# Varying a minibinder against a Vibrio N-acetyltransferase domain

The target was an N-acetyltransferase domain-containing protein from Vibrio, possibly represented here by a single domain.

Target sequence: MPASSHSYLFSLHSVLKSSRYEEQLVALFQQEWSDFTHESLNMANTPEAIVVERNNEVVAGIAFTRYPAPDDPNVQALWLNAVYVKSKYRGLGLARRLVLAAIQEAYKISEPALYAYTNVGGMYEKLSWEKVAKEEENEVGHSVYRYKLDAMPSSVP

The site lay across strands and loops, with aromatic side chains bordered by acidic stretches. An 87-residue minibinder addressed it through an N-terminal loop and helices 1 and 3.

Starting binder: MKKLRLKAPHPFPSLRLTVDYFRYLLRRAAKSPGADREELERLMELLEDIRRRVQAGEDIEKVRKLLSEFDKLMLEFFAKIEERARR

In silico complex, binder last:
Amino acid sequence: MPASSHSYLFSLHSVLKSSRYEEQLVALFQQEWSDFTHESLNMANTPEAIVVERNNEVVAGIAFTRYPAPDDPNVQALWLNAVYVKSKYRGLGLARRLVLAAIQEAYKISEPALYAYTNVGGMYEKLSWEKVAKEEENEVGHSVYRYKLDAMPSSVP
Amino acid sequence: MKKLRLKAPHPFPSLRLTVDYFRYLLRRAAKSPGADREELERLMELLEDIRRRVQAGEDIEKVRKLLSEFDKLMLEFFAKIEERARR
Repeated sequence: MPASSHSYLFSLHSVLKSSRYEEQLVALFQQEWSDFTHESLNMANTPEAIVVERNNEVVAGIAFTRYPAPDDPNVQALWLNAVYVKSKYRGLGLARRLVLAAIQEAYKISEPALYAYTNVGGMYEKLSWEKVAKEEENEVGHSVYRYKLDAMPSSVP
Repeated sequence: MKKLRLKAPHPFPSLRLTVDYFRYLLRRAAKSPGADREELERLMELLEDIRRRVQAGEDIEKVRKLLSEFDKLMLEFFAKIEERARR
């Protein structure tokens, strides 16, 4: 199946503060998490959130936050705060594109690792993320996953 | 205002998930020999109270403030565990 035949319909954008993308992304995340706020989106010392746009509509997004790493509490680790794809656009690989883009943003700021607390670990495992704790689930079925950002060659032209 | 407005510790997109993650962290810390049982029990009781407030739909900003205060206490507890393990 040629997934690439539809990829040109969607463009990824970093979210500038106070832009219309910011407003749309907060509203999008609030569809899933009603207590999500603008403050949640603009955490200090994090990359800008990333959105997927189609025809001037934000259809998916990913955001970052800082919190101690579970395996080194002295490190203010970079976490994926939220990843969400509008239901009508699921099954098109948009979440995967956002996570790959987030990994690139983490590389740009020389982060040693990127963390996620997620109930869809299978997607992260397919992207070579590793489960951090050996404990399986808590009450909401979430687990911690980590992507190590070792010195990866970025010499691809 | 009694306190400066503090940024709630929302490492995740919702209060429910944040509480869930804090419980996960406490359960991991409970396995450490440096984890004082009385301190751990107090933290677990405080977090359970916060969980009930989230479930009841209490005022979001009030709950965020409680979580911010809880986060500080929890991190101090973890620091004590680490300090005791270094001896």

Initially, binder P13 rested against target W33, F36 and A82, while binder F12 and Y21 met target W79 and Y117. Binder L15 and R64 hydrogen-bonded to target D35.

All structures and outcomes were computed, not measured, with each change's effect inferred from the predicted interface. Every variant was built on the best design so far, called the incumbent, and every change was to the binder.

## 1. L17->Y

The predicted verdict on L17->Y was essentially unchanged binding. In helix 1, leucine had lain against target H142. Tyrosine kept that contact, reached target Y117 and hydrogen-bonded to its backbone, while binder L15 stopped packing against target D35. The added contacts brought no evident benefit, and leucine stayed.

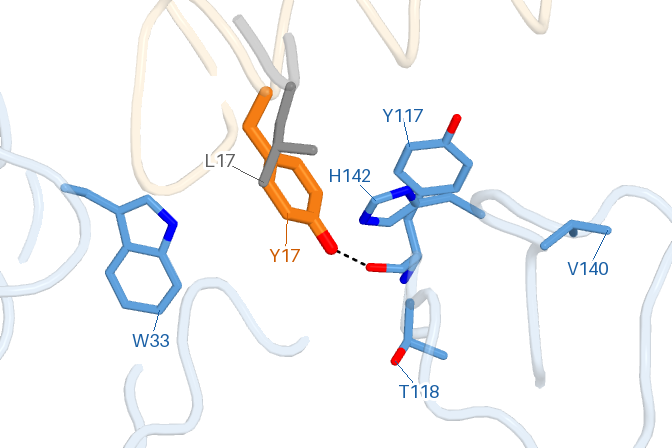
L17->Y near target Y117 and H142, with the old side chain in gray, the new one in orange and target residues in blue. Only one of the repeated predictions is pictured each time, with dashes for its possible hydrogen bonds; the description keeps to bonds found in a majority of the models.

## 2. S14->N

Benchmarked against the incumbent, the S14->N variant ranked lower for predicted binding. Both residues touched target W33 from this loop position, but neighboring binder L15 lost its packing on target D35. That loss had been tolerated in variant 1, so the larger amide may simply have fitted poorly. Serine was retained.

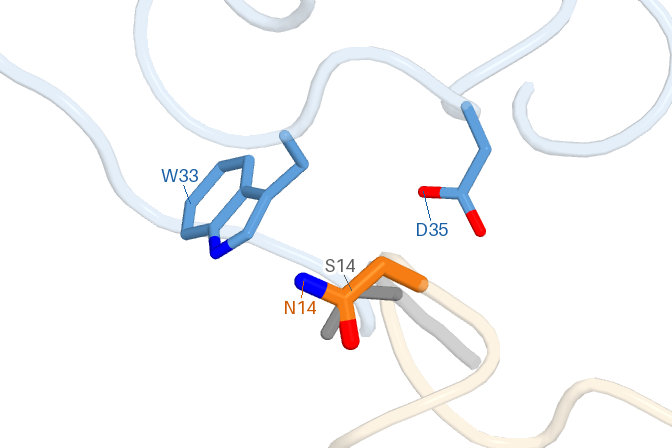
S14->N beside target W33 and D35.

## 3. F78->L

In modelled binding, F78->L had the advantage over the incumbent. Neither residue at this helix 3 position touched the target consistently, yet binder L75 now met target P68, and binder E82 met target P73. The smaller side chain may have let the helix settle closer. The change was carried forward.

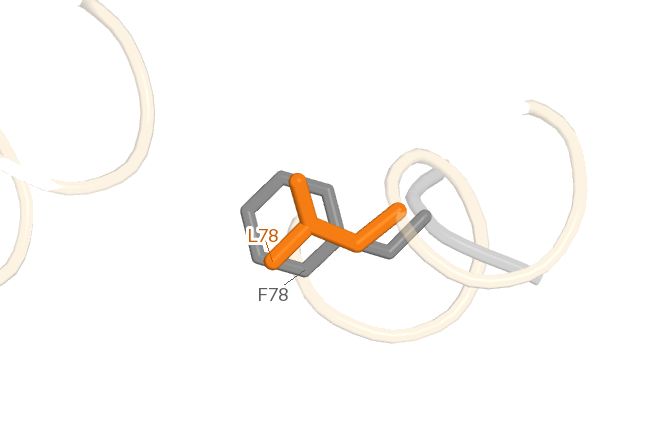
F78->L, with no target residue near enough to draw.

## 4. A8->F

The verdict on A8->F was about the same predicted binding. Alanine had made no lasting target contact from the loop, and phenylalanine only grazed target S40 and M43, probably burying too little surface to matter. The incumbent stood.

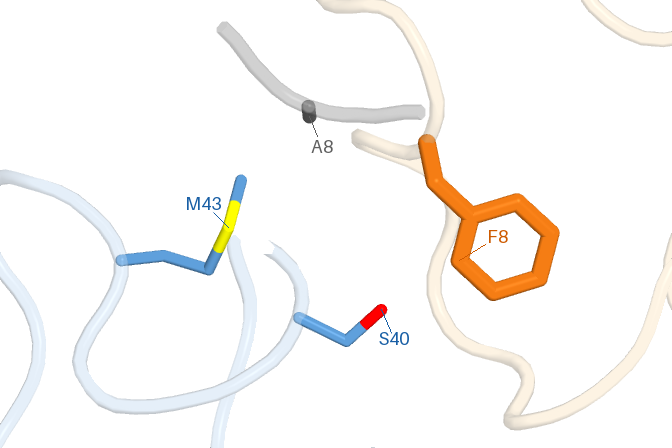
A8->F near target S40 and M43.

## 5. S14->F

Set against the incumbent, the S14->F variant ranked far lower for predicted binding. Phenylalanine still met target W33, and binder L17 gained contact with target Y117, so the contacts did not explain the drop. Together with the asparagine result, it suggested that this position favored a small residue. Serine stayed.

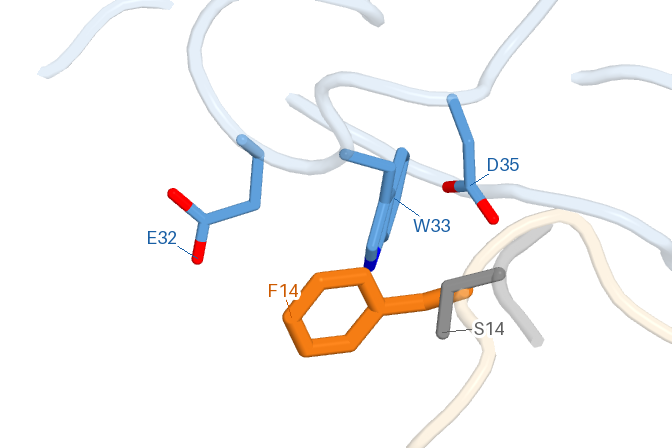
S14->F beside target E32, W33 and D35.

## 6. Y24->L

Y24->L versus the incumbent gave a predicted advantage to the variant. In helix 1, tyrosine had leaned on target V144, whereas leucine met target P70 and E136. Binder Y21 gained packing on target P70 and a hydrogen bond to the backbone of target P68, and binder D20 reached target N138. Removing the bulky ring plausibly let the helix seat better between these loops. This variant became the incumbent.

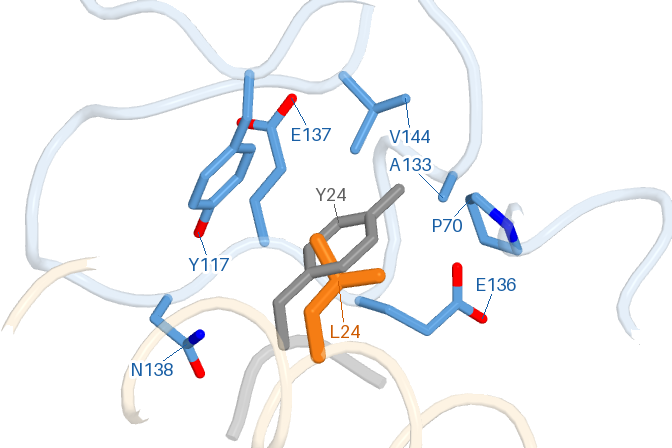
Y24->L among target P70, E136, N138 and V144.

## 7. L17->F/R23->L/L24->R/L75->I

The computed verdict on L17->F/R23->L/L24->R/L75->I was greatly reduced binding. Binder F17 still met target H142, but L23 could not replace arginine's hydrogen bond to target N138. Binder R24 left target P70 and E136 for Y117, E135 and the H142 backbone. In helix 3, I75 only brushed target Y67 and P68, where leucine had rested on P68.

Binder D20 also lost target N138, and binder Y21 lost its bond to target P68. Helix 1 seemed to have loosened its hold on both loops, although no single change could be blamed. None was kept.

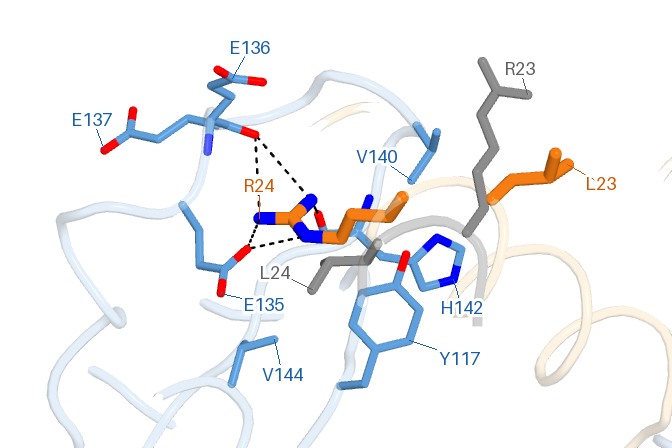
L24->R and R23->L near target Y117, E135, E136 and H142.

## 8. L6->N

Benchmarked against the incumbent, L6->N ranked about equally for predicted binding. Neither loop residue engaged the target reliably. Binder D20 lost its hydrogen bond and packing with target N138, suggesting that those contacts were dispensable. Leucine remained.

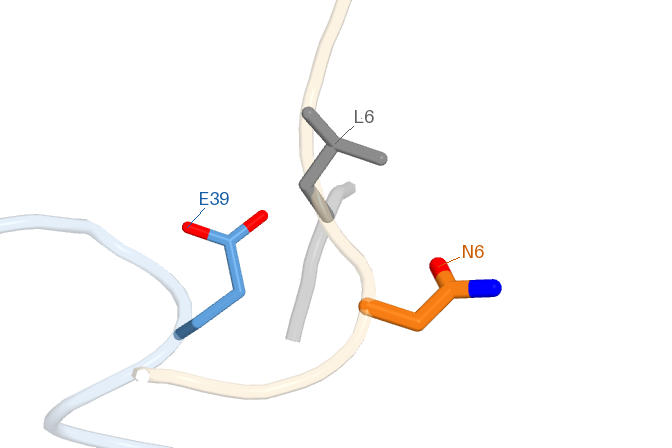
L6->N near target E39.

## 9. R27->K

R27->K versus the incumbent was roughly a tie in modelled binding. Arginine in helix 1 had lain against target E136, while lysine hydrogen-bonded to target N138, and binder Y21 lost contact with target V144. Either long, positive side chain apparently suited this acidic loop. Arginine was retained.

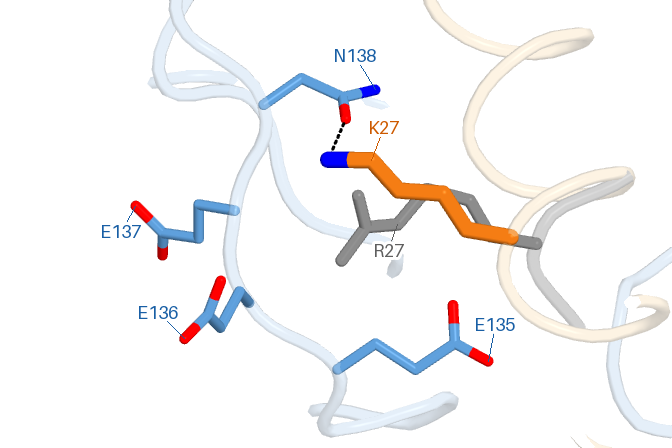
R27->K beside target E135, E136, E137 and N138.

## 10. P13->D

The verdict on P13->D was a large drop in predicted binding. Proline had nestled among target W33, F36 and A82, but aspartate scarcely reached W33, and the binder shifted position. Binder S14 lost target W33, and the L15 backbone lost its bond to target D35. A carboxylate was probably a poor match for this nonpolar pocket. Proline stayed.

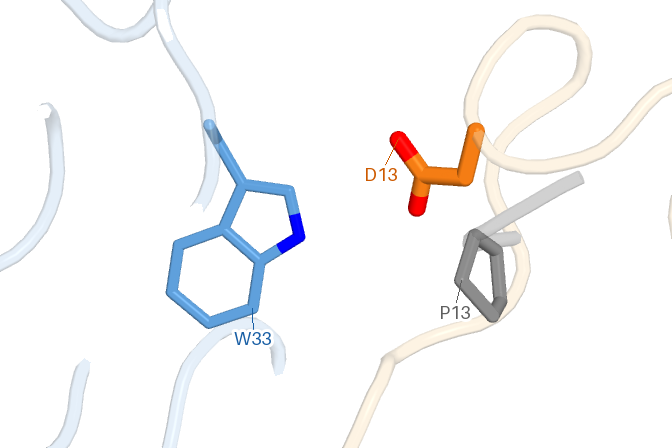
P13->D near target W33, with the old binder overlaid on the new pose.

## 11. P13->L

Compared with the incumbent, the P13->L variant ranked far lower for predicted binding. Leucine kept proline's partners and added target N81, and binder E82 hydrogen-bonded to target N74, but binder S14 again lost target W33. Nonpolar character alone seemed insufficient. Both substitutions suggested that proline's compact, rigid ring helped shape the loop, and it was kept.

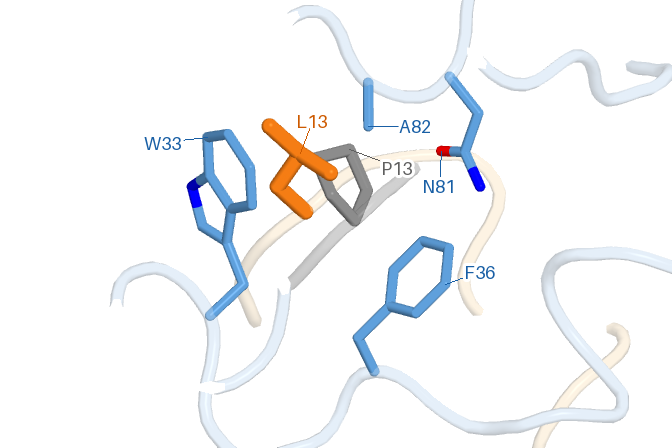
P13->L among target W33, F36, N81 and A82.

## 12. H10->F/F12->A/D71->S/E82->H

For H10->F/F12->A/D71->S/E82->H versus the incumbent, the predicted advantage went to the variant. In the binder loop, position 10 traded a glancing contact with target S40 for similarly light ones with T65, Y67 and N81. Alanine at 12 gave up phenylalanine's packing on target W79 and Y117, while binder P11 reached W79.

In helix 3, S71 preserved the hydrogen bond to target Y67, though not the packing. H82 kept target P73 and added packing and a hydrogen bond with target D72. Binder R27 formed a salt bridge with target E139. Against these gains, binder Y21 and L24 lost target P70, Y21 lost its bond to target P68, and binder E61 approached the like-charged target E39.

Removing negative charges near an acidic loop may have helped, but no change was tested alone. All four were carried forward.

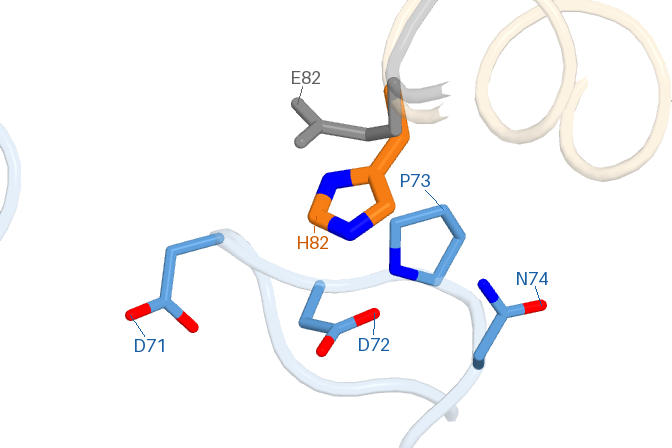
E82->H beside target D71, D72, P73 and N74, with the old binder overlaid on the new pose.

## 13. L4->I

The predicted verdict on L4->I was little change in binding. Neither of these similar nonpolar residues held a target contact from the loop, so leucine stayed.

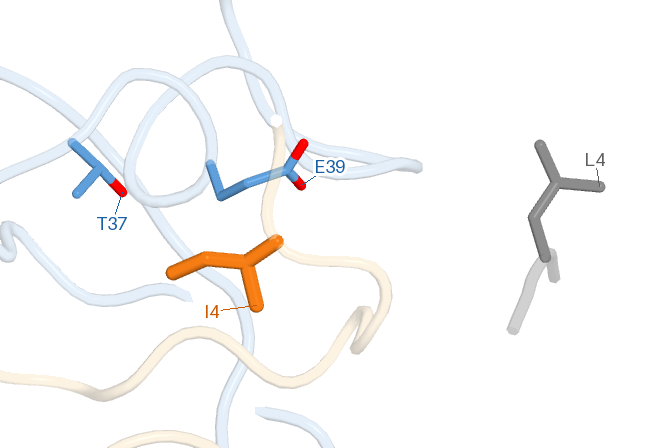
L4->I near target T37 and E39, with the old binder overlaid on the new pose.

## 14. P9->K

Benchmarked against the incumbent, P9->K ranked about level for predicted binding. Proline in the loop had rested on target M43, whereas lysine skimmed target N42, M43, T65, R66 and Y67. Binder E61 no longer sat close to target E39, without evident benefit. The incumbent stood.

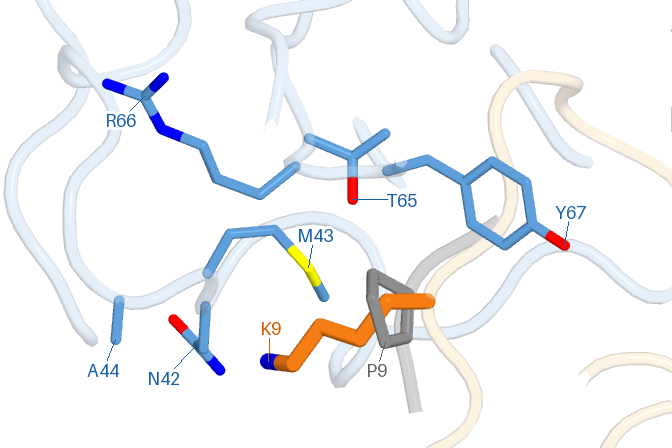
P9->K near target N42, M43, T65, R66 and Y67.

## 15. M1->Y

M1->Y and the incumbent were effectively tied in computed binding. Neither terminal residue made a persistent target contact, and methionine remained.

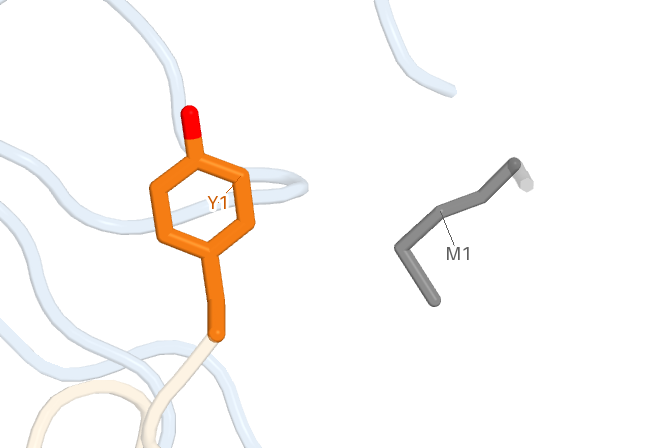
M1->Y, with the old binder overlaid on the new pose and no target residue near enough to draw.

## What the target wanted from a binder

The best design was variant 12, carrying H10->F/F12->A/Y24->L/D71->S/F78->L/E82->H. It ranked far above the start for predicted binding, and its interface was modelled with confidence.

Final binder: MKKLRLKAPFPAPSLRLTVDYFRLLLRRAAKSPGADREELERLMELLEDIRRRVQAGEDIEKVRKLLSEFSKLMLEFLAKIHERARR

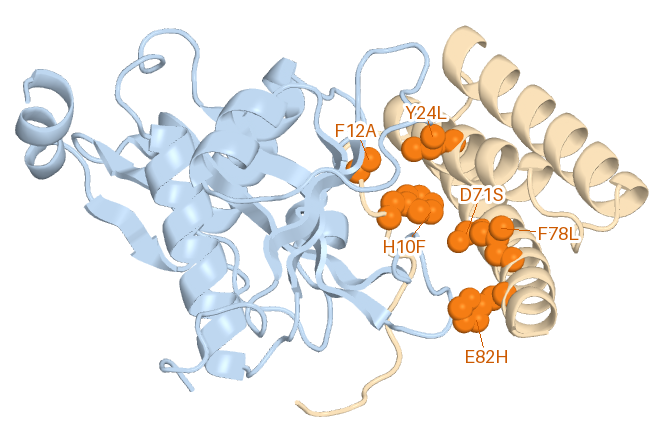
The final complex, with the target in pale blue, the binder in pale orange and side chains that differ from the start as orange spheres.

The predictions favored proline at binder position 13, against target W33, F36, N81 and A82, followed by a small serine at 14. Nearby, the binder's L15 backbone and R64 hydrogen-bonded to target D35. Binder Y21 spanned target Y67, W79, Y117 and V144, with binder P11 and F22 also meeting Y67. Apart from 13 and 14, these positions were never varied, so their roles rested on contacts alone.

The models also preferred leucine to the original aromatics at binder positions 24 and 78. Positive binder R27 and R28 complemented target E139 and E136. Along helix 3, nonpolar L75 and L78 covered target P68 and P73, while polar S71 and H82, supported only as part of a combined change, bonded to target Y67 and D72.

The substitutions tried at binder positions 1, 4, 6, 8 and 9 made little predicted difference. The predictions argued against replacing P13, enlarging S14, or making the combined change at 17, 23, 24 and 75.